# Antibody Fv designs against a Rieske domain-containing protein

The target is a Rieske domain-containing protein from Bradymonadales: MAGPVVDAVRFVDVAGVDEVVEGEGKIVFVGARRLALFRDGEDVHCIENRCPHAGGFLGLGRVEGCQVRCPRHDWAFDFTTGDCLSDPRYDVRRYPVRVEGGRVLVGVAE

The starting Fv, with VH and VL each numbered sequentially, is: VH: EVQLVESGGGLVQPGGSLRLSCAASGFTLDREWIHWVRQAPGKGLEWVGLISPLPEGTIYDPKFQDRATISADNSKNTAYLQMNSLRAEDTAVYYCARDYYDLLGYWGQGTLVTVSS VL: DIQMTQSPSSLSASVGDRVTITCRASRDILNFLNWYQQKPGKAPKVLIYYASRLLEGVPSRFSGSGSGTDYTLTISSLQPEDFATYYCLQDYDPPYTFGQGTKVEIK

A model of the two together, with the target as the first chain:
């Protein structure tokens, strides 16, 4: 089972949908919080930006299919499920995403 | 109210060790990242390292890596910095800071360590 | 390691002056540059993150600019409470590194 999904109480506009390019991540902000967006075809996914192992930025990681590799120690995460493929103790939280009017909205608990 | 309180400072001899505590209140260390930053008297800020809430999640500035250990005890809601082989240049105020969504936004007031014979 | 070179190391200014402080990184840090204010005997406070974004509650007279390796903090009209030491910090790649600081003193 995947990492936990944030139970959103509001959605925040963080990017244009065309800014999220297949094969690479995009770091976005909700307040000071950094989140990572990834494209999978028509879908956009959002996970925590900071790798839970050693703090590398997943939004800058190498993307292959539905996986991203942390740039610091090459740990792999499935950005559609939040699973850490390198160690199942290190899953990442997922954030709900809506794409509306060409904009990416991310759901946050606050 | 979010609060971080450093303790364990004081006078130590060269070659000795320090063990500093960072007690958190108003939040849990459950998924929080804690940084240690120091400032020698009259000097600038220097990042020492961090601990993530997950196992083996420590990162150090390389100049401290062979003599520093950052740890946490979640049952006491407290993070720690242990440094060995102290030198006069380790004299500083030591701060802990909470990572506020990837940003060092909440700092304690610091604890002074003086390394002197 | 990424070195941060901050200038000037100190300056004297009067209330109402425009003040600029610069930081240069030894390599591209992709706007992962924060600005802190520190008053004597106090812990630092964040003013600006991601080069140009003001933290909530920070007065609009503070602004940040720059990209790549060169970054600037500007105080458009210095107030009495702004006399402090200012630091840049890169949080792009560990070890995270501060500039050496800029002390802003009353003229």
């Amino acid at each position: 089972m995947a990492g936990p999904v944030v139970d959103a109480v509001r959605f925040v506009d963080v990017a244009g949908v065309d800014e999220v390019v297949e094969g690479e991540g995009k770091i976005v902000f909700v307040g000071a919080r950094r989140l990572a967006l990834f494209r999978d075809g028509e879908d956009v996914h959002c996970i925590e930006n900071r790798c839970p192992h050693a703090g590398g930025f997943l939004g800058l990681g190498r993307v292959e299919g539905c996986q991203v590799r942390c740039p610091r120690h090459d740990w792999a995460f499935d950005f559609t499920t939040g699973d850490c493929l390198s160690d199942p103790r290190y899953d990442v939280r997922r954030y709900p995403v809506r794409v509306e009017g060409g904009r990416v909205l991310v759901g946050v608990a606050e | 109210e979010v609060q971080l309180v450093e303790s364990g400072g004081g006078l130590v001899q060269p070659g000795g060790s320090l063990r500093l505590s960072c007690a958190a209140s108003g939040f849990t260390l459950d998924r929080e990242w804690i940084h240690w930053v120091r400032q020698a008297p009259g000097k600038g800020l220097e990042w020492v390292g961090l601990i993530s809430p997950l196992p083996e999640g420590t990162i150090y500035d390389p100049k401290f890596q062979d003599r520093a250990t950052i740890s946490a005890d979640n049952s006491k809601n407290t993070a720690y910095l242990q440094m060995n082989s102290l030198r006069a240049e380790d004299t500083a105020v030591y701060y802990c800071a909470r990572d506020y969504y990837d940003l060092l936004g909440y700092w304690g007031q610091g604890t002074l360590v003086t390394v002197s014979s | 390691d990424i070195q941060m070179t901050q200038s000037p190391s100190s300056l004297s200014a009067s209330v109402g002056d425009r003040v600029t402080i610069t930081c240069r990184a030894s390599r591209d840090i992709l706007n992962f540059l924060n600005w802190y204010q520190q008053k004597p005997g106090k812990a630092p406070k964040v003013l600006i993150y991601y080069a140009s974004r003001l933290l909530e509650g920070v007065p609009s007279r503070f602004s940040g600019s720059g990209s790549g390796t060169d970054y600037t903090l500007t105080i458009s009209s210095l107030q009495p409470e702004d006399f402090a030491t200012y630091y840049c910090l890169q949080d792009y790649d560990p070890p995270y590194t501060f500039g050496q600081g800029t002390k802003v003193e009353i003229k």

All structures and changes in binding described here are computed predictions, not measurements.

## Design 1

Problem: VH Asp99, in CDR-H3, forms a salt bridge with target Arg50. What does Asp99Gln do to the starting baseline?

Solution: The calculation disfavors it, and no reliable pose emerges. A neutral amide is probably a poorer partner for arginine than a carboxylate.

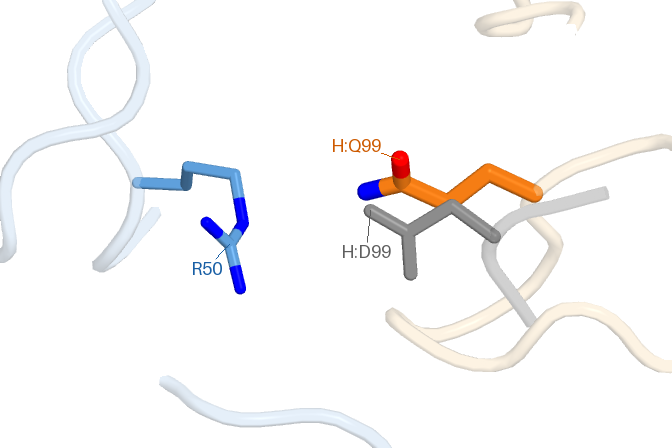
VH Asp99Gln beside target Arg50, with the old side chain gray, the new one orange and target residues blue. Only one of the repeated predictions is pictured each time, with dashes for its possible hydrogen bonds; only those that persist from model to model count as bonds in the text.

## Design 2

Problem: VL Tyr50 (CDR-L2) rests against target Phe29, and VL Asp93 (CDR-L3) forms a salt bridge with target Arg72. How does Tyr50Gln/Asp93Asn fare?

Solution: It is strongly disfavored, and its placement is uncertain. Losing aromatic packing, a charge pair or both could be responsible.

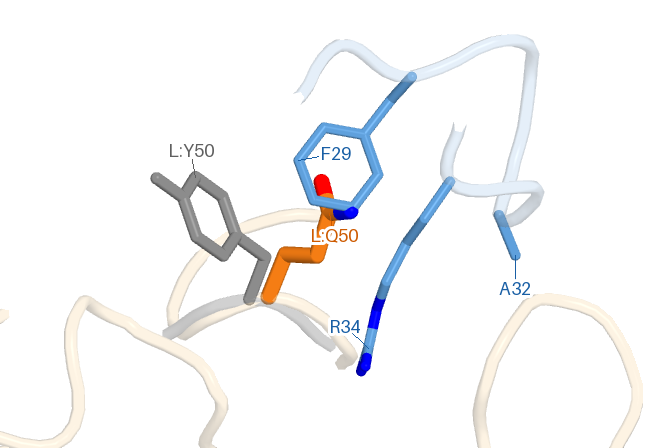
VL Tyr50Gln, laid onto the baseline pose, with target Phe29, Ala32 and Arg34.

## Design 3

Problem: VL Phe32 (CDR-L1) contacts target Arg34 and Phe57, while VL Asp91 (CDR-L3) forms a salt bridge with that arginine. What follows from Phe32Trp/Asp91Tyr?

Solution: The pair is disfavored, with no dependable geometry. Two larger side chains may crowd target Arg34, but their effects cannot be separated.

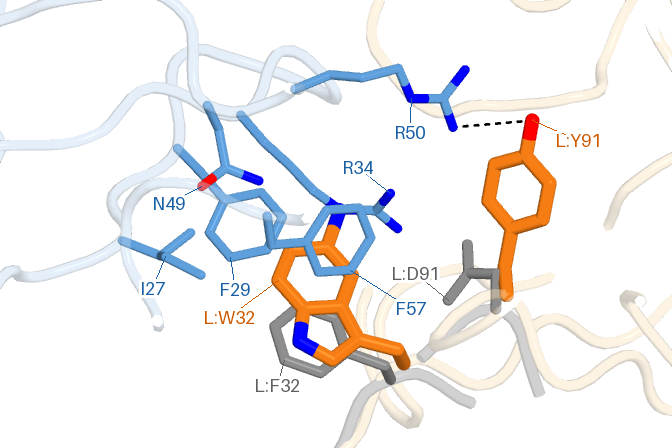
VL Phe32Trp/Asp91Tyr among target Ile27, Phe29, Arg34, Arg50 and Phe57.

## Design 4

Problem: VL Leu30, in CDR-L1, only grazes target Leu60. How does Leu30Tyr compare?

Solution: The calculation favors the baseline. The tyrosine cannot be placed with confidence; its rigid ring may fit less readily than leucine.

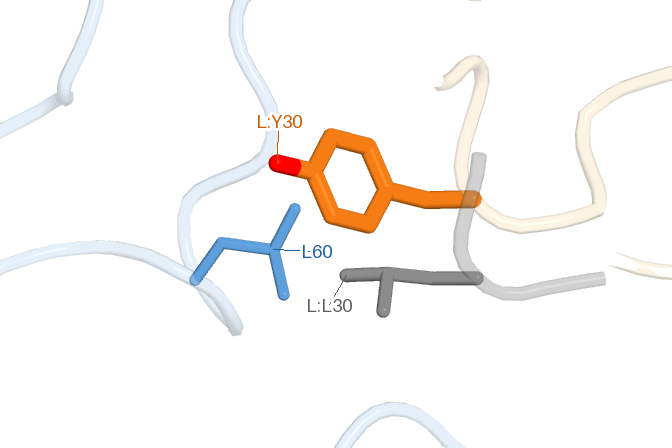
VL Leu30Tyr near target Leu60.

## Design 5

Problem: VH Trp33, in CDR-H1, lies against target Arg50 and Pro52. What is the effect of Trp33Ile?

Solution: The design is heavily disfavored and its pose unresolved. Isoleucine probably cannot replace the broad face that an indole offers to arginine and proline.

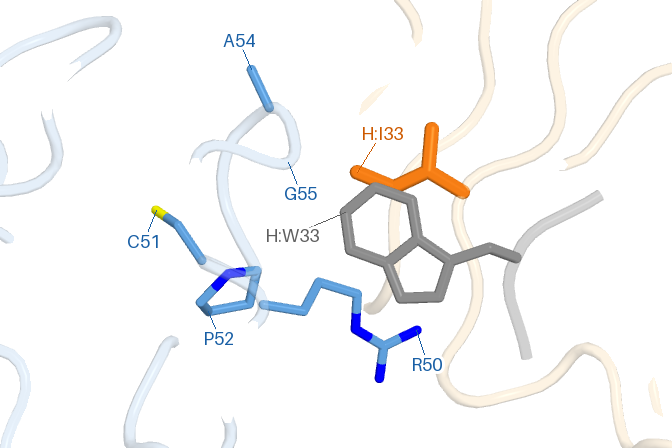
VH Trp33Ile with target Arg50, Cys51, Pro52, Ala54 and Gly55.

## Design 6

Problem: VL Asp91 pairs with target Arg34. What happens when Asp91Glu lengthens the acid?

Solution: The calculation is about indifferent, so the baseline stays. Glutamate loses the salt bridge and only brushes target Arg50 and Phe57, and VL Tyr49 stops packing against target Gly31. Two gains may compensate: VL Phe32 reaches target Leu60, and the VL Tyr92 backbone hydrogen-bonds to target Arg72.

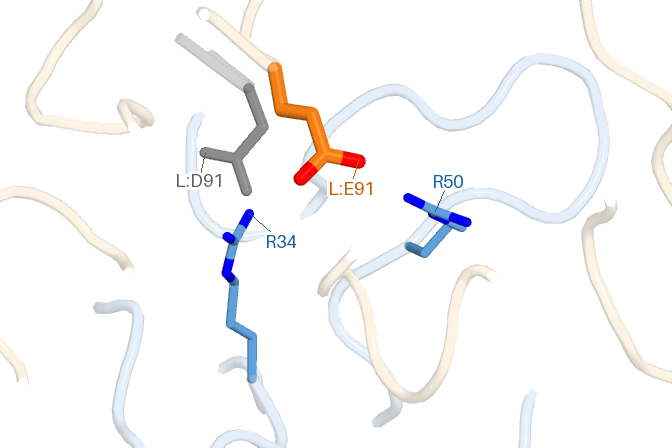
VL Asp91Glu with target Arg34 and Arg50.

## Design 7

Problem: VH Ser52, in CDR-H2, makes marginal contact with target Pro52. How does Ser52Lys fare?

Solution: It is favored and becomes the baseline. Lysine packs against target His53 and hydrogen-bonds to its backbone, so longer reach is a likely reason. The VL Tyr92 backbone also gains a bond to target Arg72, while VH Leu54 leaves target Pro52 and VH Pro55 loses its backbone bond to target Tyr90.

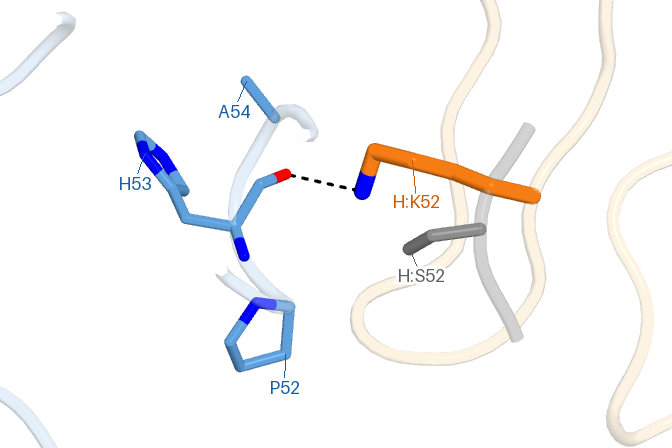
VH Ser52Lys beside target Pro52, His53 and Ala54.

## Design 8

Problem: VL Tyr50 leans on target Phe29. What does Tyr50Glu do?

Solution: The calculation strongly disfavors it and yields no trustworthy pose. A carboxylate presumably makes a poor neighbor for a nonpolar ring.

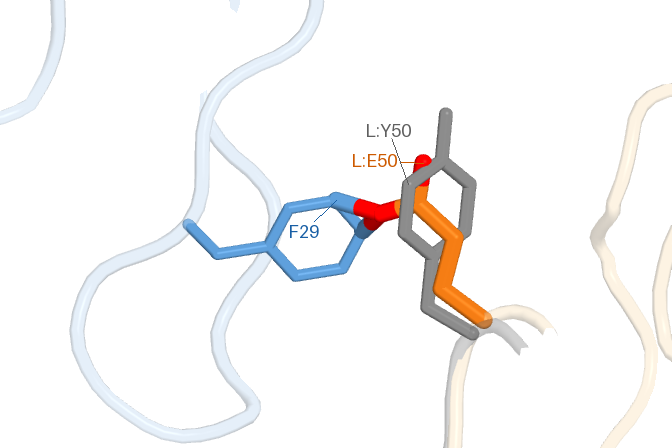
VL Tyr50Glu beside target Phe29.

## Design 9

Problem: VL Leu30 scarcely reaches target Leu60. What follows from Leu30Trp?

Solution: It is sharply disfavored. Tryptophan does pack against target Leu60, so the contacts do not explain the result. Together with Design 4, this suggests that large aromatics suit the position poorly.

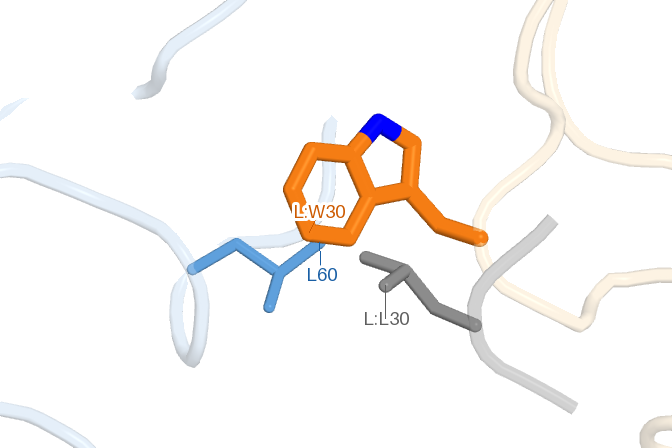
VL Leu30Trp with target Leu60.

## Design 10

Problem: VH Tyr101, in CDR-H3, packs against target Arg33 and hydrogen-bonds to it. How does Tyr101Glu compare?

Solution: Strongly favored, this substitution joins the baseline. Glutamate keeps the packing and forms both a salt bridge and a backbone-to-backbone hydrogen bond with target Arg33; charge pairing probably drives the gain.

Elsewhere, VH Trp33 shifts from target Gly55 to Pro52, VH Pro55 meets target Arg89, and the VH Glu56 backbone bonds to target Tyr90. VL Tyr92 loses its bond to target Arg72.

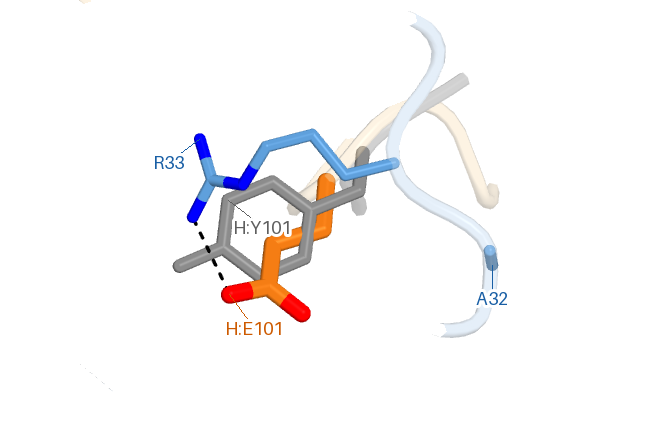
VH Tyr101Glu with target Ala32 and Arg33.

## Design 11

Problem: VH Pro55 (CDR-H2) sits against target Arg89 and Tyr90, and VL Asp91 pairs with target Arg34. What does VH Pro55Ile/VL Asp91Thr do?

Solution: The combination is strongly disfavored, leaving its contacts uncertain. Removing proline may loosen the loop, and threonine removes a charge near target arginines. Neither effect is isolated.

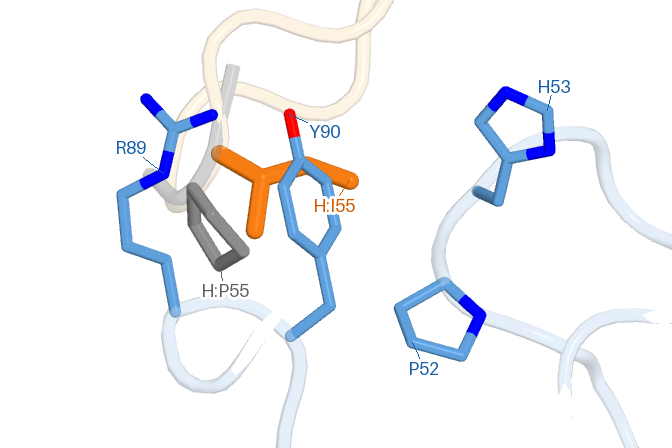
VH Pro55Ile, laid onto the baseline pose, with target Pro52, His53, Arg89 and Tyr90.

## Design 12

Problem: VL Tyr50 still contacts target Phe29. How does Tyr50Gln fare alone?

Solution: It is disfavored by a wide margin, without a reliable pose. Since neutral glutamine and charged glutamate both do badly, the missing aromatic ring is the likely common cause. This substitution could also suffice to explain Design 2.

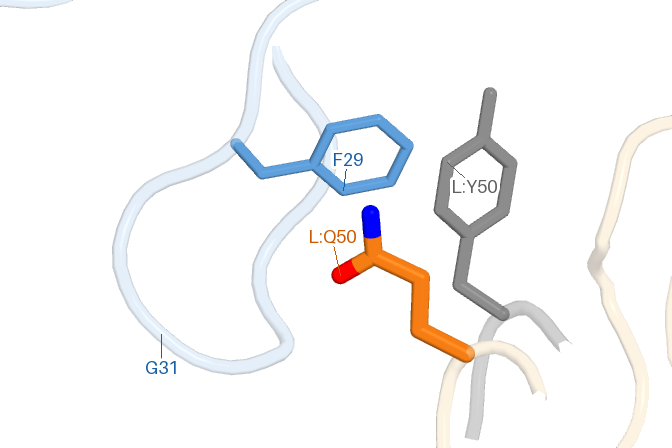
VL Tyr50Gln with target Phe29 and Gly31.

## Design 13

Problem: VH Gly57 (CDR-H2) lightly touches target His53, and VL Asp91 has its salt bridge to target Arg34. What follows from VH Gly57His/VL Asp91Tyr?

Solution: The calculation heavily disfavors the pair and settles on no clear arrangement. Either larger residue could crowd the interface. Every design lacking an acid at VL 91 is disfavored, though each carries a second substitution.

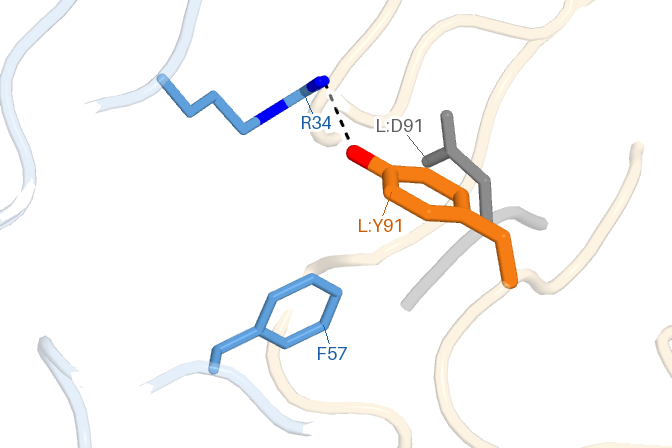
VL Asp91Tyr with target Arg34 and Phe57.

## Design 14

Problem: VH Asp102 (CDR-H3) contacts target Arg33 and Arg34, hydrogen-bonds to the latter's backbone and forms a salt bridge with target Arg50. VL Arg53 (CDR-L2) rests on target Phe29. How does VH Asp102Gln/VL Arg53Leu compare?

Solution: It is strongly disfavored, and the pose shifts. Leucine still meets target Phe29. Glutamine contacts target Arg34 and Arg50 and hydrogen-bonds to target Asn49, but the salt bridge is gone. VH Glu56 and Glu101 lose their backbone bonds to the target, and VL Tyr49 moves its packing from target Gly31 to Phe29. The lost acid is a plausible cause, but either substitution may contribute.

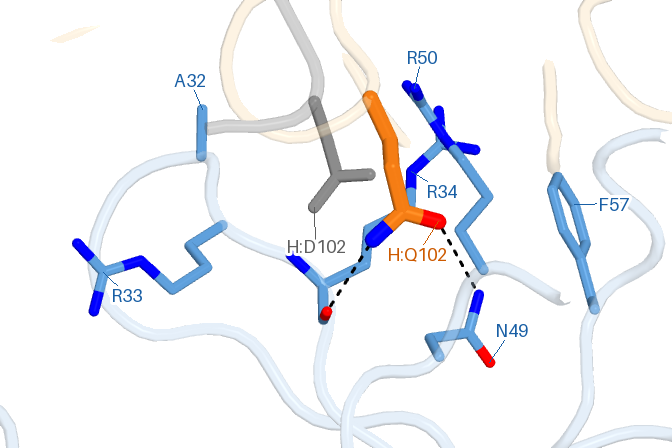
VH Asp102Gln among target Arg33, Arg34, Asn49 and Arg50.

## Design 15

Problem: VH Leu54 (CDR-H2) has no consistent target contact, while VL Tyr92 (CDR-L3) lies against target Phe57. What does VH Leu54His/VL Tyr92Ile do?

Solution: The calculation favors the pair, and both are kept. Histidine just reaches target Arg89, and isoleucine maintains the contact with target Phe57. VH Lys52 gains a hydrogen bond to the target Pro52 backbone, and VL Leu30 packs against target Leu60. VH Trp33 returns from target Pro52 to Gly55, and VH Glu56 loses its bond to target Tyr90. The benefit may come from this resettling, and neither substitution can be credited alone.

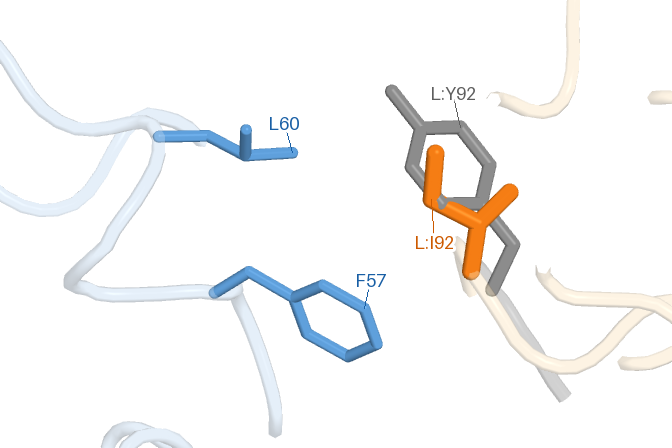
VL Tyr92Ile with target Phe57 and Leu60.

## What the target wants

Design 15 is the best overall and is strongly favored over the start. It carries VH Ser52Lys/Leu54His/Tyr101Glu and VL Tyr92Ile: VH: EVQLVESGGGLVQPGGSLRLSCAASGFTLDREWIHWVRQAPGKGLEWVGLIKPHPEGTIYDPKFQDRATISADNSKNTAYLQMNSLRAEDTAVYYCARDYEDLLGYWGQGTLVTVSS VL: DIQMTQSPSSLSASVGDRVTITCRASRDILNFLNWYQQKPGKAPKVLIYYASRLLEGVPSRFSGSGSGTDYTLTISSLQPEDFATYYCLQDIDPPYTFGQGTKVEIK

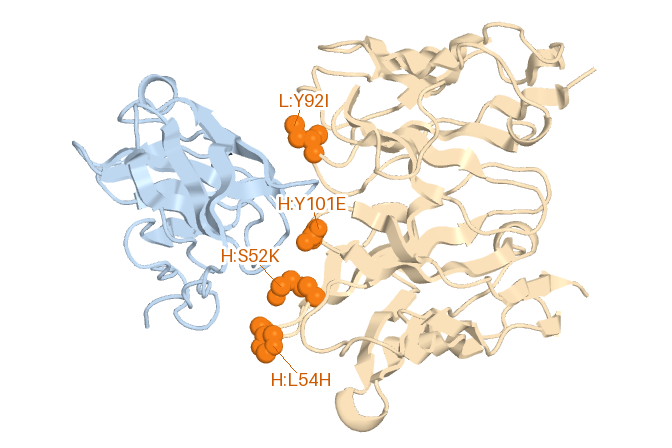
The final complex, with the target pale blue, the binder pale orange and side chains that differ from the start as orange spheres.

The predictions favor acids facing the target's arginines: VH Asp99 at target Arg50, VH Glu101 at target Arg33, VH Asp102 and VL Asp91 at target Arg34, and VL Asp93 at target Arg72. Single substitutions support the first two most directly. VL 91 also tolerates glutamate, even without the salt bridge.

They also favor aromatic packing from VH Trp33 onto target Arg50 and from VL Tyr50 onto target Phe29, along with a lysine at VH 52 that reaches the target backbone around Pro52 and His53. VH His54 and VL Ile92 are favored as a pair.

For predicted binding, avoid neutralizing the interface acids, removing the rings at VH 33 and VL 50, or replacing VL Leu30 with a large aromatic.